Side-chain swaps in an antibody Fv against a plant UBA domain

The binder covered a largely helical surface toward the C-terminal end of a UBA domain-containing protein from Pentapetalae, along with a neighbouring loop and the tail.

Target: MSRQTSPGSSGDPIADKYITSGLNRDAVPLAVANFGDNPTKVREFADHYTRLRDMGFSSNAVGEALLMFDNDTEKALAYLLNNSS

Starting Fv: VH: EVQLVESGGALVQPGRSLRLSCAASGFTFSSYGMHWVRQAPGKGLEWVSGINVDGSRTGYADSVKGRFTISRDNAKNSLYLQVNSLRAEDTALYYCVKGWGAFGPSGYLSFTGAYWGQGTLVTVSS VL: DIVMTQFPLSLPVTPGEPASISCRSSQSVLNIFGFTFLDWYLQKPGQSPQLLIYLVSYRYSGVPDRFSGSGSGTDFTLKISRVEAEDVGVYYCMQGASKSTFGQGTRLEIK

All structures and effects here were computed, and none was confirmed by experiment. Numbering is sequential along each chain, and residues without a heavy-chain or light-chain label belong to the target. Each mutant was built on and compared with the reference, the best design so far.

The first mutant combined heavy-chain Gly101Tyr/Ala102Phe, both at positions grazing Met55, with light-chain Phe33Asp/Tyr54Met. Light-chain Phe33 had touched Arg51, Asp54 and Met55, and light-chain Tyr54 had touched Ala78, Leu81 and Asn82. The predicted complex stayed about as stable, so the reference stood. The new phenylalanine covered Met55, Phe57 and Leu81, perhaps offsetting contacts the aspartate lost. The methionine kept the tyrosine's packing without its hydrogen bond.

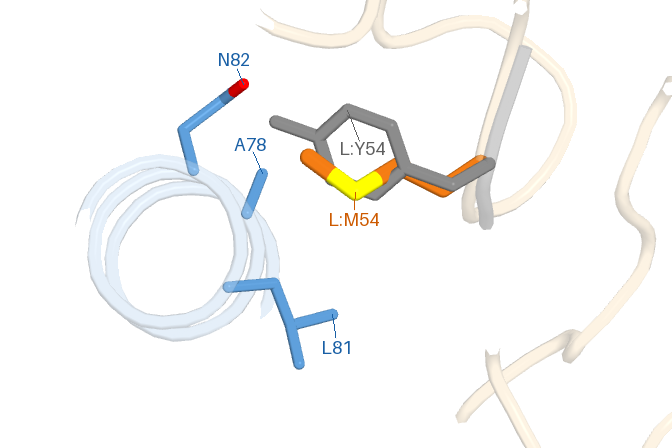
Light-chain Tyr54Met beside Ala78, Leu81 and Asn82, with the old side chain gray, the new one orange and target residues blue. Dashes in these pictures mark polar contacts in a single prediction; the text counts only contacts that most of the models share.

Light-chain Tyr54Trp/Tyr58Gln/Ser61Ala replaced residues hydrogen-bonded to Ala78, Glu74 and Asn82, respectively. It left the modelled hold far looser, with no reliable placement of the binder. Disturbing these neighbouring anchors together may have been too much.

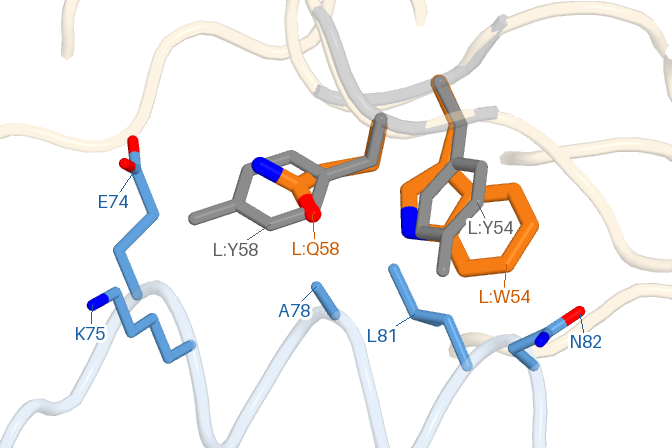
Light-chain Tyr54Trp/Tyr58Gln laid onto the earlier pose, near Glu74, Ala78, Leu81 and Asn82.

In light-chain Asn31Tyr/Leu55Pro/Tyr58Phe/Ser61Thr, the asparagine had grazed Met55, the leucine had covered Leu77, Ala78 and Leu81, and the other two had bonded to Glu74 and Asn82. The consequence was much weaker predicted binding and an uncertain pose. Proline may have distorted the loop, though no swap was isolated.

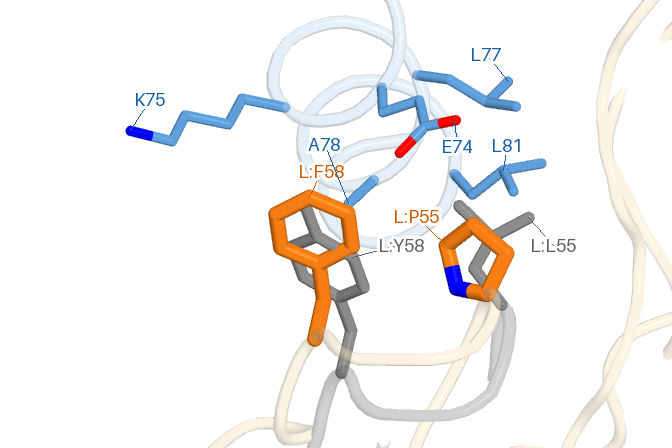
Light-chain Tyr58Phe/Leu55Pro near Glu74, Leu77, Ala78 and Leu81.

Light-chain Phe33Tyr/Tyr58Phe added a hydroxyl to the ring lying on Asp54 and Met55 and removed the one bonded to Glu74. The modelled complex held much as before, and neither swap was kept. The new tyrosine bonded to the Asp54 backbone, while the phenylalanine rested on Glu74, Lys75 and Ala78. Gain and loss may have cancelled.

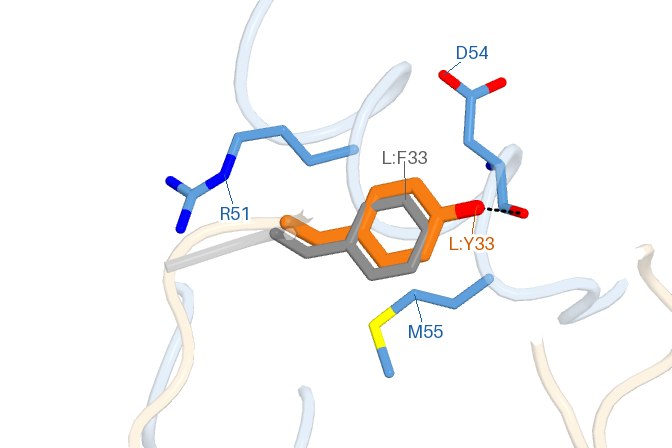
Light-chain Phe33Tyr beside Arg51, Asp54 and Met55.

Light-chain Tyr58Val/Ser61Thr put branched side chains at the Glu74 and Asn82 contacts. This left the predicted grip looser and the pose unsettled. Valine probably could not cover the helix as a ring did, though the threonine may have contributed.

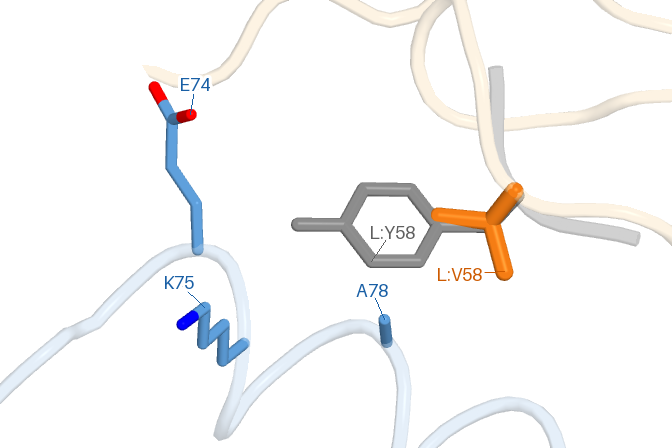
Light-chain Tyr58Val near Glu74, Lys75 and Ala78.

Heavy-chain Tyr108Trp/Thr112Ile changed a tyrosine with no lasting target contact and a threonine that just reached Leu81. Predicted binding strengthened, and this became the reference. The isoleucine settled against Leu81, while light-chain Phe37 lost that contact and the tryptophan stayed clear of the target. Better hydrophobic cover of Leu81 is plausible, but the swaps were not separated.

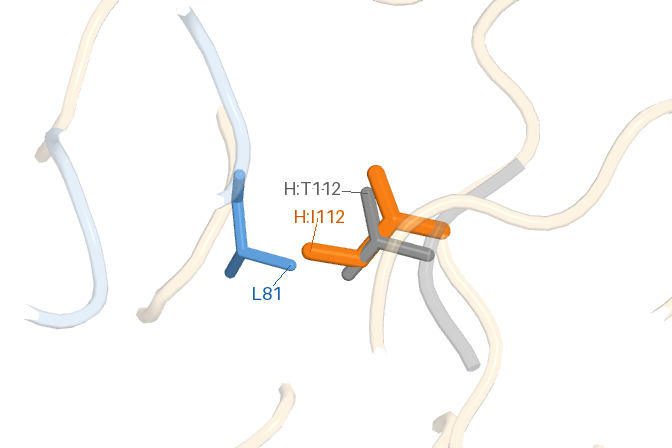
Heavy-chain Thr112Ile beside Leu81.

Heavy-chain Tyr32Leu came with light-chain Asn31Lys/Tyr54Ser. The old residues had met the Ser84 and Ser85 tail, the edge of Met55, and Ala78 and Leu81, respectively. With these swaps the computed complex weakened greatly and had no dependable pose. Removing both rings probably cost packing and backbone hydrogen bonds.

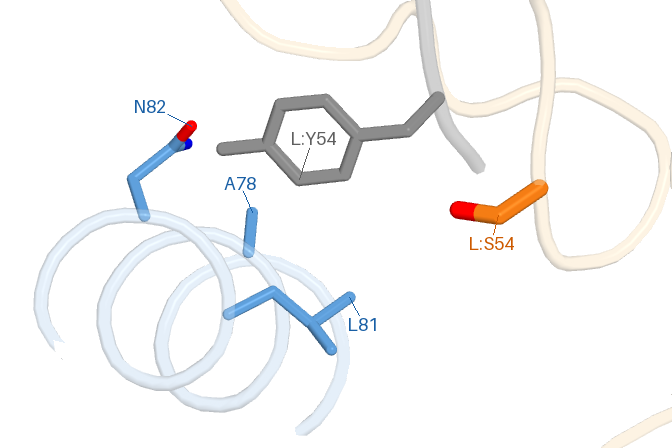
Light-chain Tyr54Ser near Ala78, Leu81 and Asn82.

Heavy-chain Trp100Glu with light-chain Phe33Tyr replaced rings resting on Leu81 and on Asp54 and Met55. The predicted hold stayed about the same, as did the reference. The glutamate only brushed Leu81 and Ser84, but light-chain Phe37 regained Leu81 and the tyrosine bonded to Asp54. The tryptophan thus seemed dispensable here.

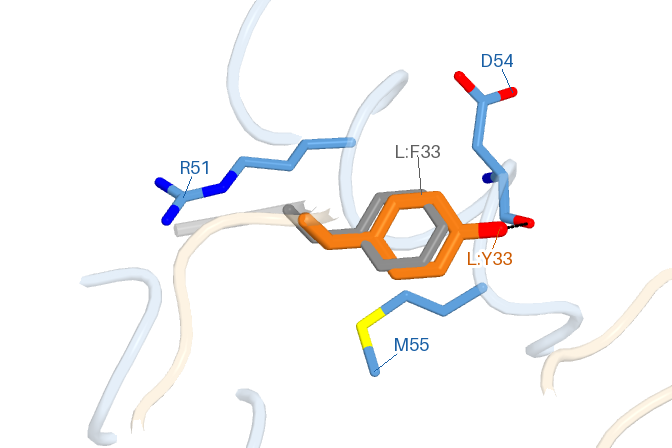
Light-chain Phe33Tyr next to Arg51, Asp54 and Met55.

Heavy-chain Gly101His, at a position skimming Phe57 and Leu81, joined light-chain Phe33Arg/Tyr58Pro, where the rings had met Arg51, Asp54 and Met55, and Glu74 and Ala78. Predicted binding fell sharply, leaving no trustworthy pose. Repulsion from Arg51 and a proline-strained loop are both possible causes.

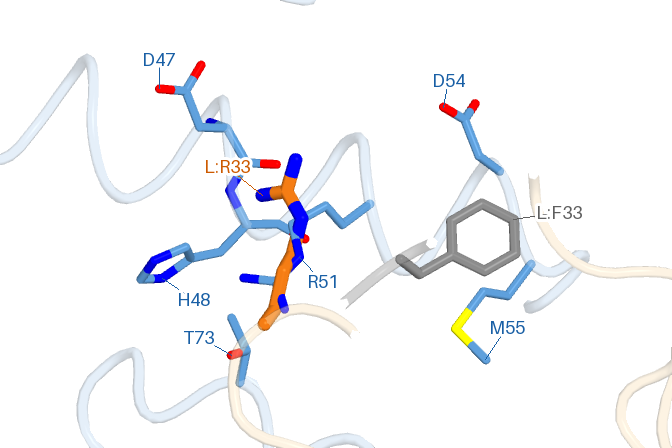
Light-chain Phe33Arg laid onto the earlier pose, near Arg51, Asp54 and Met55.

Heavy-chain Phe27Gln/Ala102Gln accompanied light-chain Tyr54Ser/Ser61His. The phenylalanine had made no stable target contact, the alanine had grazed Met55 and Gly56, and the light-chain pair had bonded to Ala78 and Asn82. Owing to this set, the modelled complex weakened severely and its geometry was uncertain. Serine was again probably too small to cover Ala78 and Leu81.

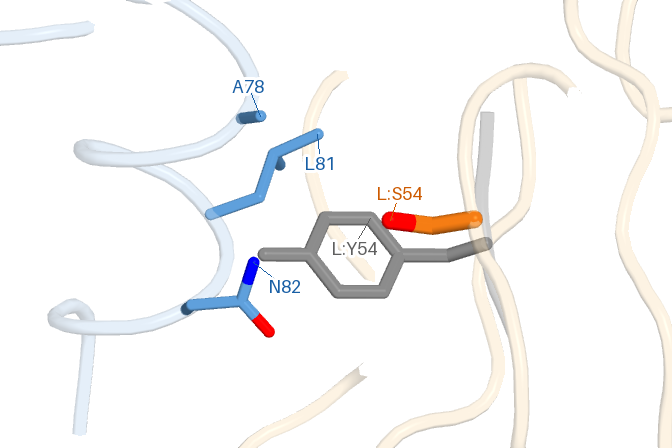
Light-chain Tyr54Ser beside Ala78, Leu81 and Asn82.

Light-chain Phe33Ile/Phe35Ser/Tyr54Trp/Tyr58Lys altered rings across the site, including light-chain Phe35, which had nestled among Arg51, Leu52, Met55, Thr73, Glu74 and Leu77. The expected hold was far looser, with no clear pose. Serine likely left that largely hydrophobic hollow unfilled, although the other swaps could share the blame.

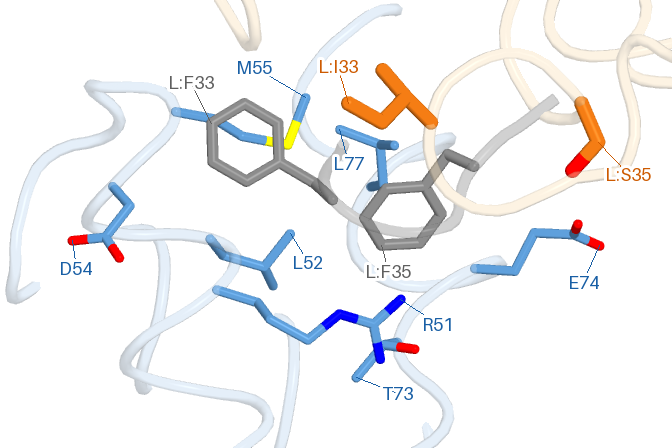
Light-chain Phe35Ser/Phe33Ile laid onto the earlier pose, near Arg51, Leu52, Met55 and Leu77.

Heavy-chain Trp100Asn/Ala102Pro/Phe103Gln came with light-chain Phe33Tyr. The tryptophan had rested on Leu81, the alanine had skimmed Met55 and Gly56, the heavy-chain phenylalanine had lacked a regular partner, and the light-chain ring had covered Asp54 and Met55. The result was stronger predicted binding and a new reference. The asparagine bonded to the Leu81 backbone, the proline lay against Met55 and Phe57, the glutamine brushed Gly56, and the tyrosine bonded to Asp54. Since that tyrosine had appeared in two neutral mutants, the reshaped heavy-chain loop seems the likelier source.

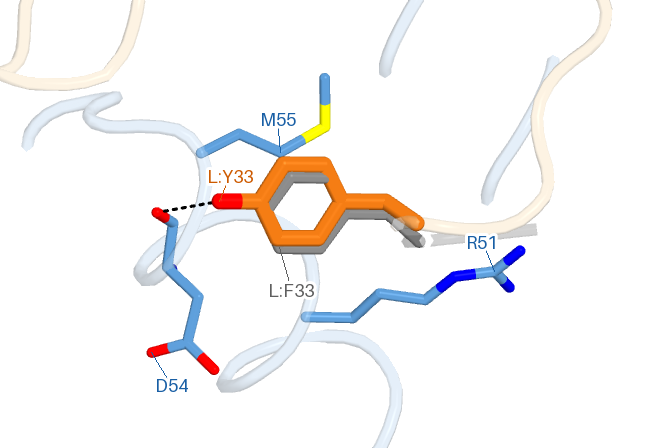
Light-chain Phe33Tyr against Arg51, Asp54 and Met55.

Heavy-chain Tyr32His, at the Ser84 and Ser85 contact, was paired with light-chain Leu30Val/Tyr60Phe, where the leucine had sat away from the target and the tyrosine against Asn82. The modelled complex strengthened, and all three swaps were carried forward. The histidine lay against both serines and kept the Ser85 backbone bond, while the phenylalanine stayed on Asn82. Heavy-chain Gln103 also gained a backbone bond to Gly56. A smaller polar ring may have fitted the tail better.

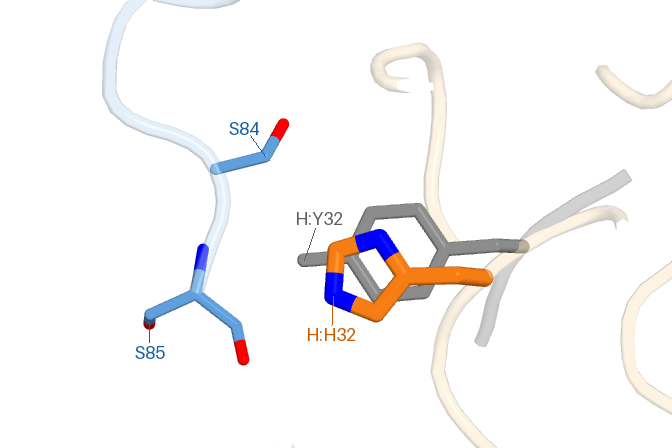
Heavy-chain Tyr32His beside Ser84 and Ser85.

Heavy-chain Phe27Gln/His32Ser/Ile112Met with light-chain Ser61Tyr changed residues that had grazed Ser85, held the tail, covered Leu81 and bonded to Asn82, respectively. The predicted grip loosened. The methionine still covered Leu81, but the glutamine and serine had no lasting contacts, and the tyrosine bonded to Asn82 only through its backbone. Those polar losses probably mattered.

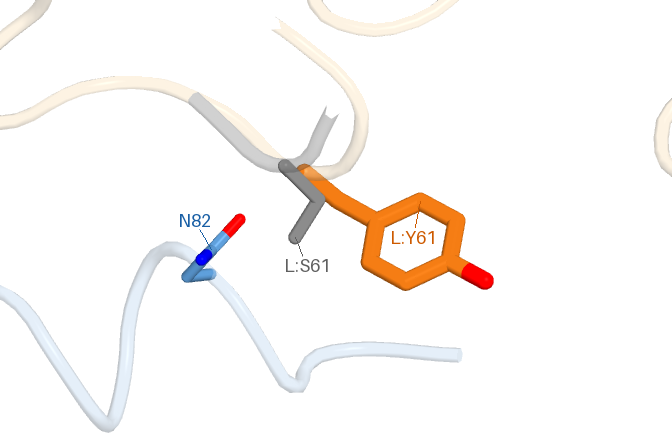
Light-chain Ser61Tyr beside Asn82.

Heavy-chain Phe27Leu, at the edge of Ser85, joined light-chain Tyr33Trp/Leu55Met/Tyr58Ser. The tyrosines had bonded to Asp54 and Glu74, and the leucine had covered Leu77, Ala78 and Leu81. The consequence was weaker computed binding. The tryptophan and methionine preserved packing, but both hydroxyl bonds vanished and the serine scarcely reached Ala78, which could explain the drop.

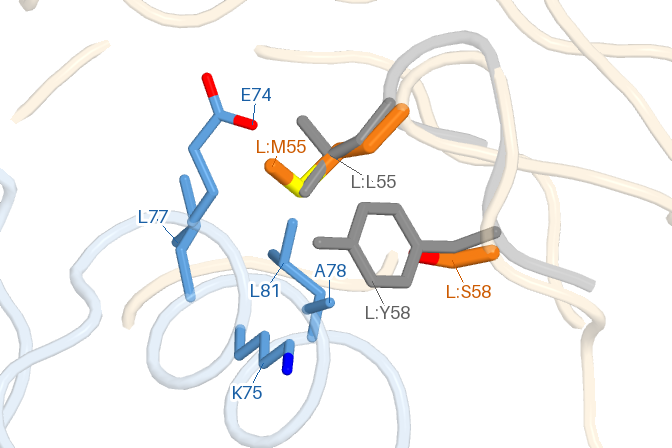
Light-chain Leu55Met/Tyr58Ser near Glu74, Leu77, Ala78 and Leu81.

Light-chain Tyr33Leu/Leu55Phe exchanged the ring on Asp54 and Met55 and the leucine on Leu77, Ala78 and Leu81. Owing to this pair, the predicted complex weakened greatly and could not be placed reliably. The phenylalanine may have crowded the helix, and the new leucine could not supply the Asp54 bond.

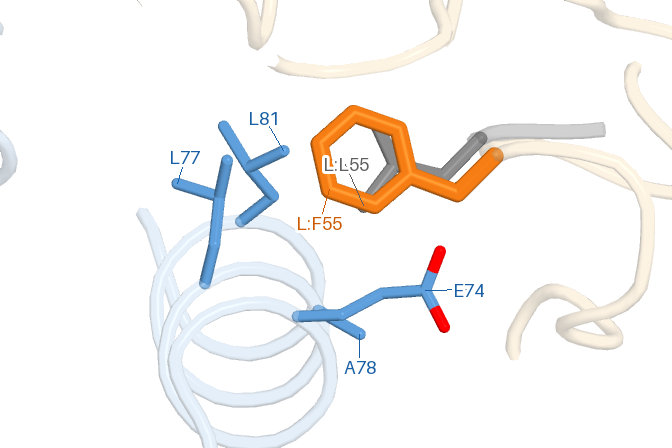
Light-chain Leu55Phe near Leu77, Ala78 and Leu81.

Heavy-chain His32Tyr/Gly104Ser/Phe111Gly came with light-chain Gly96Ser. The histidine had held the tail and the heavy-chain glycine had bonded to Gly56, while the other two had no persistent target contact. The modelled hold became far looser. Tail and Gly56 bonds survived, but heavy-chain Asn100 lost its Leu81 bond and heavy-chain Pro102 left Met55. The swaps may have shifted that loop indirectly.

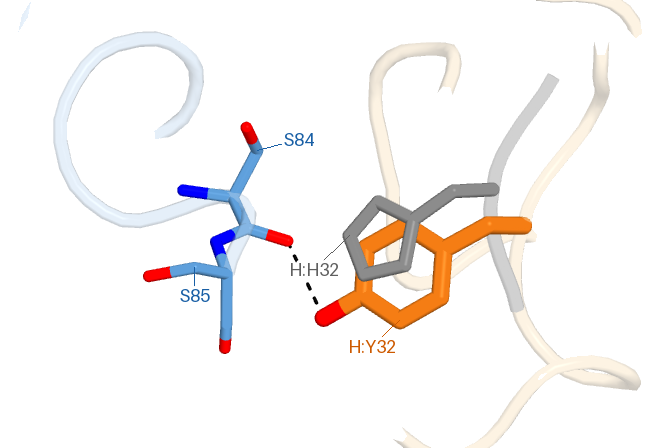
Heavy-chain His32Tyr beside Ser84 and Ser85.

Heavy-chain Phe27His/Asn100Ile replaced a ring grazing Ser85 and the asparagine that bonded to Leu81 and touched Ser84. Predicted binding was much weaker. The isoleucine touched Leu81 without a hydrogen bond, and nearby contacts with Ser84, Met55 and Gly56 disappeared. The asparagine may have been helping to position the loop, though the histidine could also have contributed.

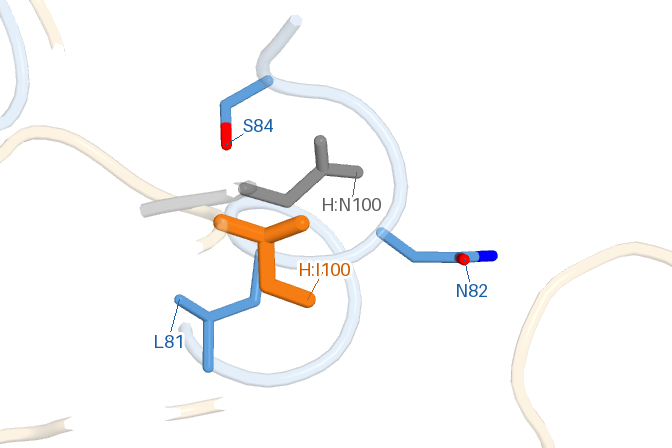
Heavy-chain Asn100Ile near Leu81, Asn82 and Ser84.

The best design carried heavy-chain Tyr32His/Trp100Asn/Ala102Pro/Phe103Gln/Tyr108Trp/Thr112Ile and light-chain Leu30Val/Phe33Tyr/Tyr60Phe. It was predicted to bind far better than the start, with moderate confidence in the interface.

Final Fv: VH: EVQLVESGGALVQPGRSLRLSCAASGFTFSSHGMHWVRQAPGKGLEWVSGINVDGSRTGYADSVKGRFTISRDNAKNSLYLQVNSLRAEDTALYYCVKGNGPQGPSGWLSFIGAYWGQGTLVTVSS VL: DIVMTQFPLSLPVTPGEPASISCRSSQSVVNIYGFTFLDWYLQKPGQSPQLLIYLVSYRFSGVPDRFSGSGSGTDFTLKISRVEAEDVGVYYCMQGASKSTFGQGTRLEIK

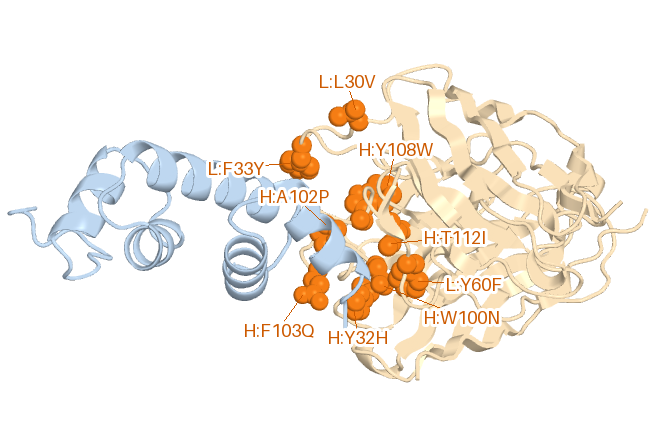
The final complex, with the target pale blue, the binder pale orange and side chains that differ from the start as orange spheres.

The predictions favored hydrophobic cover over Met55, Leu77, Ala78 and Leu81, supplied by light-chain Phe35, Phe37, Tyr54 and Leu55 and heavy-chain Pro102 and Ile112. Around it, they favored rings at light-chain positions 33 and 58, a small light-chain Ser61 bonding to Asn82, heavy-chain His32 on the tail, heavy-chain Asn100 at the Leu81 backbone, and backbone pairing with Gly56. They disfavored mutants that put small polar residues in place of the light-chain rings, introduced proline at light-chain 55 or 58, or replaced light-chain Leu55, light-chain Ser61 or heavy-chain Phe27. Because swaps always came in groups, these preferences remain inferences.